Here is our target, a DUF3291 domain-containing protein from Rhodobacterales: MTIAKPQRRHIAHFNWATLVGDLGSPEVAGFETAVPRVNALAERSPGFVWRDGNERENALAIGWPRFTEDPRCIASFSVWESPEDAARYIYKTVHGAFLRQRTRWFAEGRGGQVLWWVPAGHIPDAAEARAKVDQLAAEGPGEAVFTFAALGYGPAR

And here is our starting design, a 64-residue minibinder: MSEEFIKEIKEDIEDFMEELPKSYKKILKRTGDEKKALQKSLENMEDFSELMLDLIEEEEKKEQ

Here is the predicted structure of the unmutated complex.
């Protein structure tokens, strides 16, 4: 009798940041202009599976009071075929240019991220993301929830 | 524009140009569709170029 092959897994990524000003204000207009292009580039990147649409709505949807009560809090929510694919997009290529602008648009020390494995074909919802955010906050990085730093990825510069 | 900003844009362009053919090959391998791989690569070049030009424009406004 053959043991069933392991289910192929994808990686979910939820990350958040706090803008230096409200959406619609001059302080963050450059961010708002860049976001549709950055998201389109993600969608065409190798290993891309799925992203949720609106950065403010992503933050609202998980129901965390910190996100709900501060309109400057935004989040990105995506699924990739592998951590290598996600890290390459986020740190090395197009998103890297976007990351270098973050001190211009984002408050320092007010962001974070969480990663977790999902079965291939599974698209997590906001409740799943909230559970992972809560688990990371309570326990720190581990086997069930983690960060790119825990996997050895990060900005090249 | 500062020398540091120019250097950062140049590095971003170099990184993009290094990754573009790798991404093309991966898309082609996954889809078997040369037309789709070319189209996605050209669309990526267009969006990357516009992103870089927007960043340069924003930096120039800060000097005015």
């Amino acid at each position: 009798m053959t043991i069933a092959k392991p289910q192929r897994r994808h990686i979910a990524h939820f990350n958040w940041a706090t803008l230096v000003g409200d959406l619609g204000s001059p302080e963050v207009a450059g961010f708002e202009t860049a976001v549709p292009r950055v998201n389109a580039l993600a969608e065409r990147s190798p290993g891309f599976v799925w992203r949720d649409g609106n950065e403010r709505e992503n933050a609202l949807a998980i129901g965390w009071p910190r996100f709900t009560e501060d309109p400057r809090c935004i989040a990105s929510f995506s699924v990739w075929e592998s951590p290598e694919d996600a890290a390459r997009y986020i740190y090395k290529t197009v998103h890297g240019a976007f990351l270098r602008q973050r001190t211009r648009w984002f408050a320092e020390g007010r962001g974070g991220q969480v990663l977790w494995w999902v079965p291939a074909g599974h698209i997590p919802d906001a409740a799943e993301a909230r559970a992972k955010v809560d688990q990371l906050a309570a326990e720190g990085p581990g086997e069930a929830v983690f960060t790119f730093a825990a996997l050895g990825y990060g900005p090249a510069r | 524009m500062s020398e540091e900003f120019i250097k950062e844009i140049k590095e971003d362009i170099e990184d993009f140009m290094e990754e573009l053919p790798k991404s093309y090959k991966k898309i082609l391998k996954r889809t078997g569709d040369e037309k789709k791989a070319l189209q996605k690569s050209l669309e990526n070049m267009e969006d990357f170029s516009e992103l870089m030009l927007d960043l340069i424009e924003e930096e120039e406004k800060k000097e005015q």

The site is mostly helical and rich in arginine. The binder's first helix runs past the target's R100, K92, T93 and P46, and its second lies along R44, L41, R37 and A34, reaching R104. Every structure and every change in binding you will hear about comes from a computer model, with nothing measured. Each variant makes one substitution in the best design so far, which I call the template.

We begin with D47E, on the second helix, and what it produces is weaker predicted binding. The binder's D47 forms salt bridges with the target's R37 and R44 and rests against L41. Glutamate keeps the charge and adds a carbon, yet the model cannot place this variant reliably, so the cause is unclear.

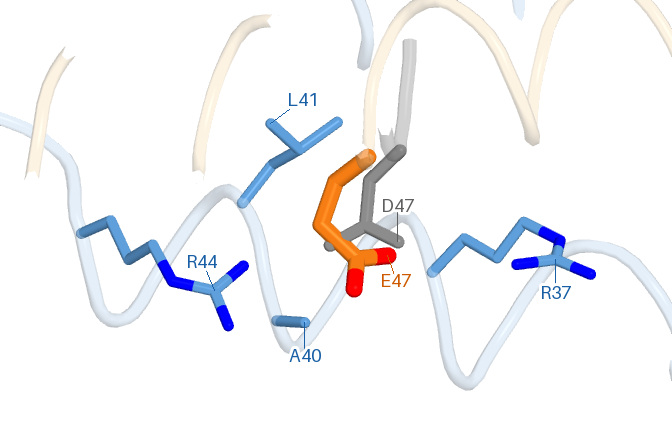
D47E beside target R37, A40, L41 and R44, with the old side chain gray, the new one orange and the target's residues blue. Dashes in these pictures mark polar contacts in a single prediction; the description keeps to bonds found in a majority of the models.

Now E19K, on the first helix. Judged against the template, its predicted hold is far looser. E19 lies against the target's R88, K92 and T93, and with lysine the binding position becomes uncertain. A positive charge beside two basic residues is plausibly repelled.

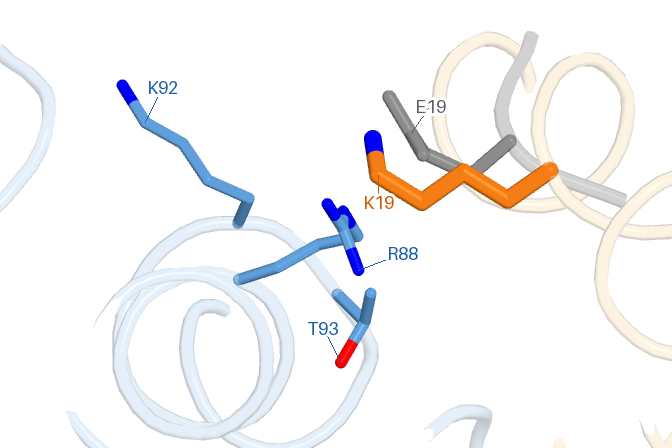
E19K with target R88, K92 and T93.

Engineered into the template, N44Q loosens predicted binding. The binder's N44, on the second helix, touches the target's L41 and R44 and hydrogen-bonds to that arginine. Glutamine offers the same amide on a longer stem, but no dependable arrangement emerges, which suggests that reach matters here.

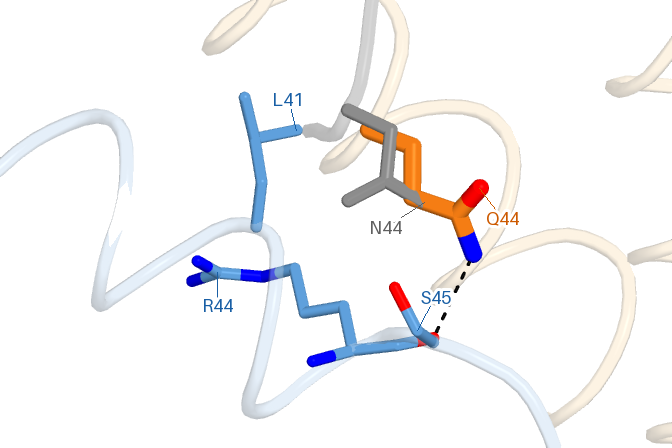
N44Q near target L41, R44 and S45.

The predicted effect of E50K, further along that helix, is favorable. E50 leans on the target's R37 without forming a salt bridge, and lysine keeps the contact while bringing like charges together. Elsewhere, the binder's F48 now meets the target's V94. That nonpolar contact may help, but the local charges do not explain the gain. K50 joins the template.

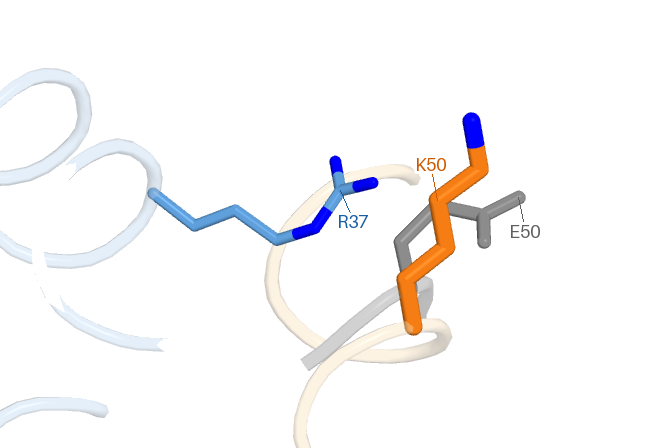
E50K next to target R37.

E19G likely makes a far looser binder than the template. Glycine gives up the side chain that lay against the target's R88 and K92, and the model finds no convincing fit. Since no positive charge is added, losing the glutamate itself seems costly, though glycine may also destabilize the helix.

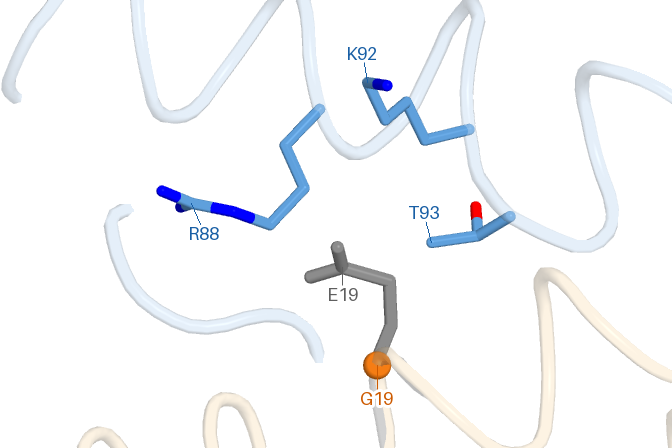
E19G, laid onto the template's pose, with target R88, K92 and T93.

With L51Y, on the second helix, we get weaker predicted binding. Leucine sits among the target's A34, R37, V38 and V94. Tyrosine keeps A34 and V94, leaves R37 and V38, and reaches A97 and F98, hydrogen-bonding to the F98 backbone. The binder's D15 also gains a salt bridge with target R100. Despite these additions, the compact leucine appears to suit this largely nonpolar patch better.

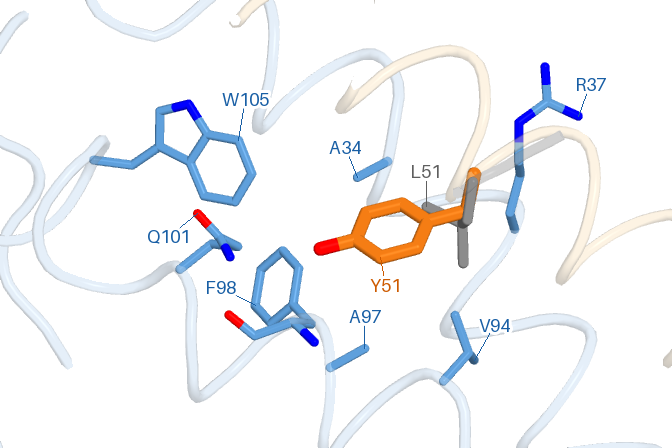
L51Y among target A34, R37, V94, A97, F98, Q101 and W105.

Next door, M52T leaves the modelled hold about as firm as the template's. Methionine only grazes the target's A97, and threonine makes no lasting contact, so there is probably little to lose. We keep M52.

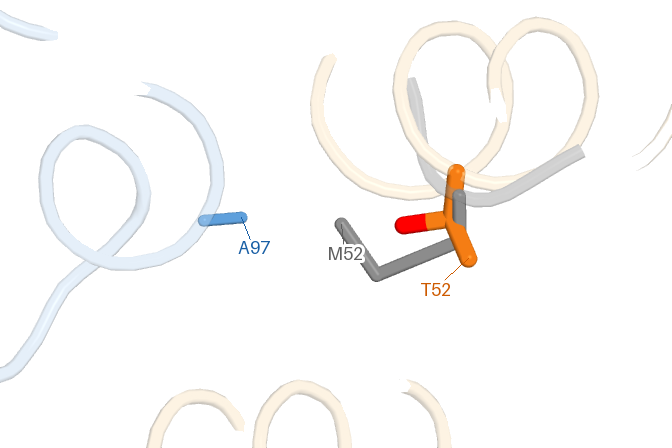
M52T near target A97.

Introducing E43A tightens predicted binding. On the second helix, E43 touches the target's R44 and hydrogen-bonds to it through the backbone, and alanine preserves both interactions. The acidic group therefore looks dispensable. Alanine's liking for helices might account for the gain, which the contacts alone do not. We carry A43 forward.

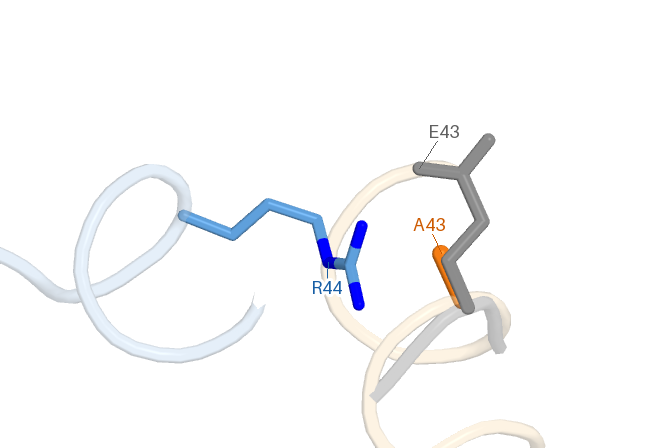
E43A beside target R44.

The computed effect of L55F is roughly neutral. Late in the second helix, leucine contacts the target's Q101 and W105, whereas phenylalanine keeps Q101 and trades W105 for A97 and F98. Meanwhile the binder's F16 meets target V94, and its E19 loses a salt bridge with R88. Gains and losses seem to cancel, and L55 stays.

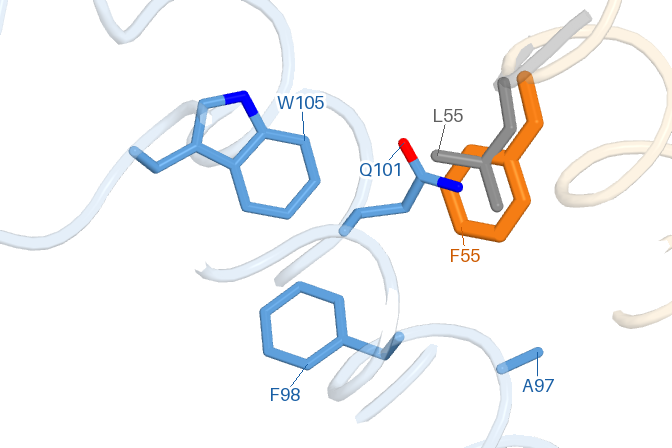
L55F with target A97, F98, Q101 and W105.

N44L is expected to give a far looser binder. Leucine is close to asparagine in size, but its side chain cannot hydrogen-bond to the target's R44, and the model fails to settle on a complex. Taken with N44Q, this suggests a need for a side chain that is both short and polar.

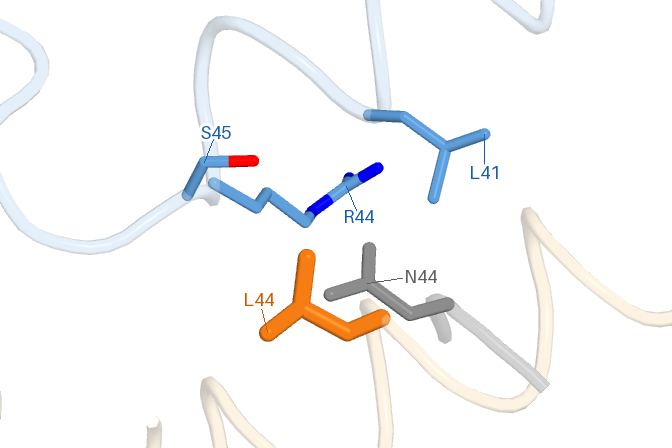
N44L near target L41, R44 and S45.

On the first helix, K26E produces tighter predicted binding. Lysine touches the target's P46 and R88, putting two positive charges close together. Glutamate keeps the P46 contact and forms no salt bridge, so relief of repulsion is the likely benefit, even though the binder's R30 now sits near R88. E26 enters the template.

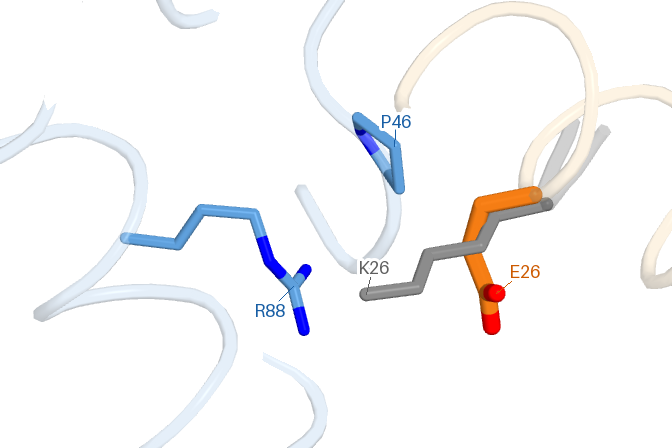
K26E with target P46 and R88.

We return to N44L, now alongside E26, and its predicted hold is far looser than the template's. This time we can inspect the complex. Leucine still touches the target's R44, but the hydrogen bond and the L41 contact are gone. The binder's K40 contact and A43 backbone bond to R44 go too, as does the contact of E11 with target R157, while L51 picks up target R37 and V38. Asparagine thus seems to organize its neighbors around R44.

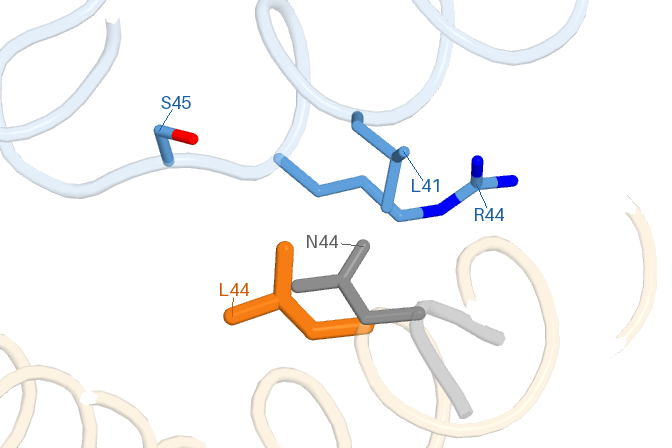
N44L in the E26 template, with target L41, R44 and S45.

Built into the first helix, F16N loosens modelled binding. Both side chains merely brush the target's V94, so the direct contact explains little. Elsewhere, the binder's A43 loses its backbone bond to target R44 and D54 its salt bridge with R37, while D12 gains one with R157 and L51 meets R37 and V38. Perhaps phenylalanine supports the binder's own core, and a small polar replacement lets the helices shift.

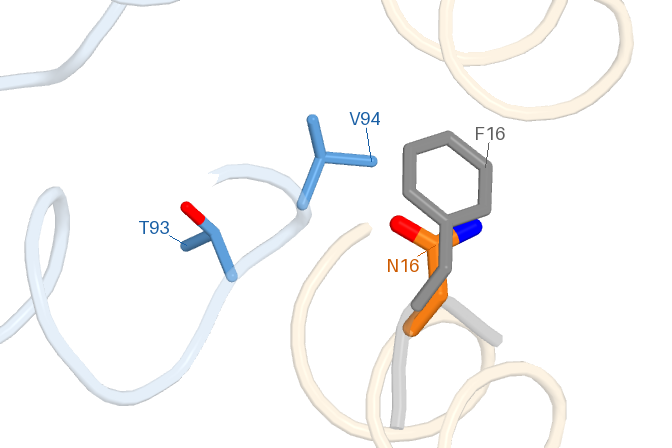
F16N near target T93 and V94.

The predicted effect of E19D is detrimental. In this template, E19 lies against the target's R88 and forms a salt bridge with it, whereas the shorter aspartate touches only T93. The binder's E11 and D47 also stop nestling against target R157 and R37, respectively. With lysine and glycine in mind, I infer that this position needs both negative charge and length.

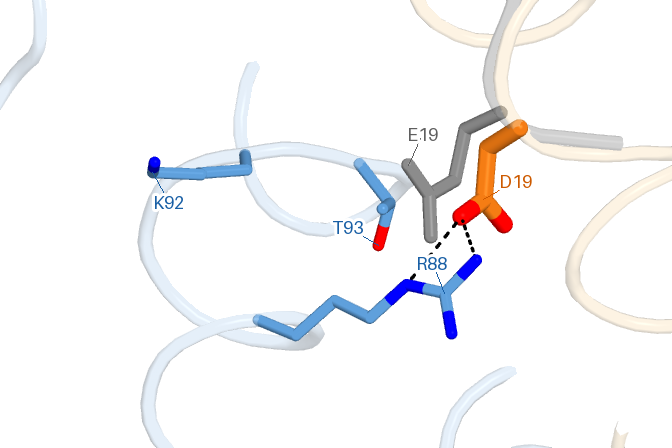
E19D with target R88, K92 and T93.

D15L, a turn earlier, likely leaves the binder neither tighter nor looser. Aspartate forms salt bridges with the target's R100 and R157, and leucine exchanges them for contact with K92. The binder's L51 gains target V38, and its E11 loses a close contact with R157. Exposed salt bridges are often worth little, and the new packing may compensate. We retain D15.

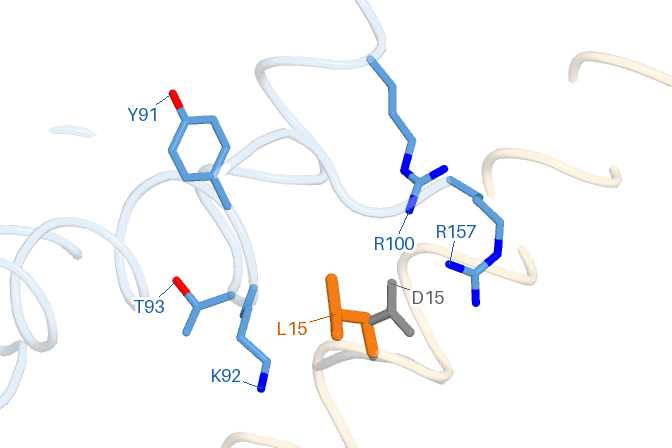
D15L among target Y91, K92, T93, R100 and R157.

Now we revisit D47E in the current template, where it produces tighter predicted binding. Glutamate preserves the salt bridges with the target's R37 and R44 and the contacts with R37 and L41, and extends to A40. The binder's N44 gains a hydrogen bond to the L41 backbone, L51 meets target R37, and E58 meets target G30. Lost are the binder's R30 contact with P46 and its A43 backbone bond to R44. This same substitution fared worse in the starting design, so its value apparently depends on K50, A43 or E26, though we cannot say which. We keep E47.

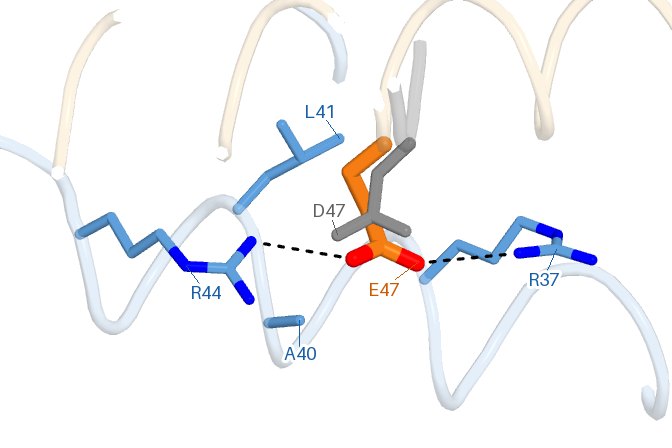
D47E in the updated template, beside target R37, A40, L41 and R44.

That brings us to the best design overall, K26E+E43A+D47E+E50K, which is predicted to bind far better than the start, with a confidently modelled interface: MSEEFIKEIKEDIEDFMEELPKSYKEILKRTGDEKKALQKSLANMEEFSKLMLDLIEEEEKKEQ

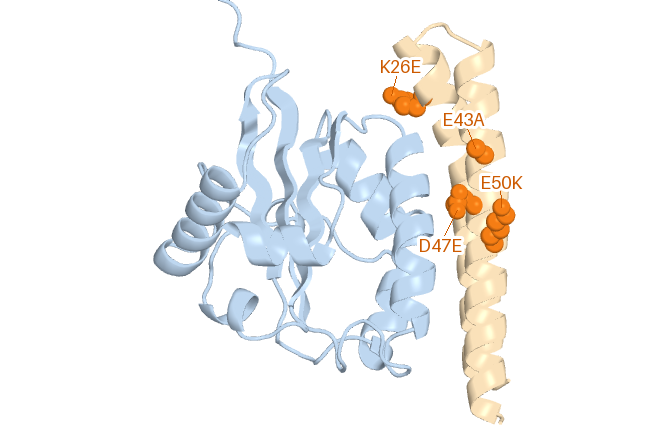
The whole final complex, with the target pale blue, the binder pale orange and the side chains that differ from the start as orange spheres.

So what does this target want? The predictions favor a binder that meets its basic surface with well-placed acidic and polar groups. On the first helix, that means glutamate at 19, facing the target's R88, K92 and T93, and glutamate rather than lysine at 26, beside P46. On the second, it means asparagine at 44 to hydrogen-bond with target R44, and an acid at 47 to bridge R37 and R44, with glutamate preferred once the other substitutions are present. Leucine suits position 51, near target A34, and phenylalanine is worth keeping at 16.

Acid is not needed everywhere, since the predictions prefer alanine at 43 and lysine at 50, and positions 15, 52 and 55 tolerate the replacements tried. They argue against shortening, removing or reversing the charged side chain at 19, against a longer or nonpolar residue at 44, and against tyrosine at 51. And as position 47 shows, a substitution's predicted worth can change with the design around it.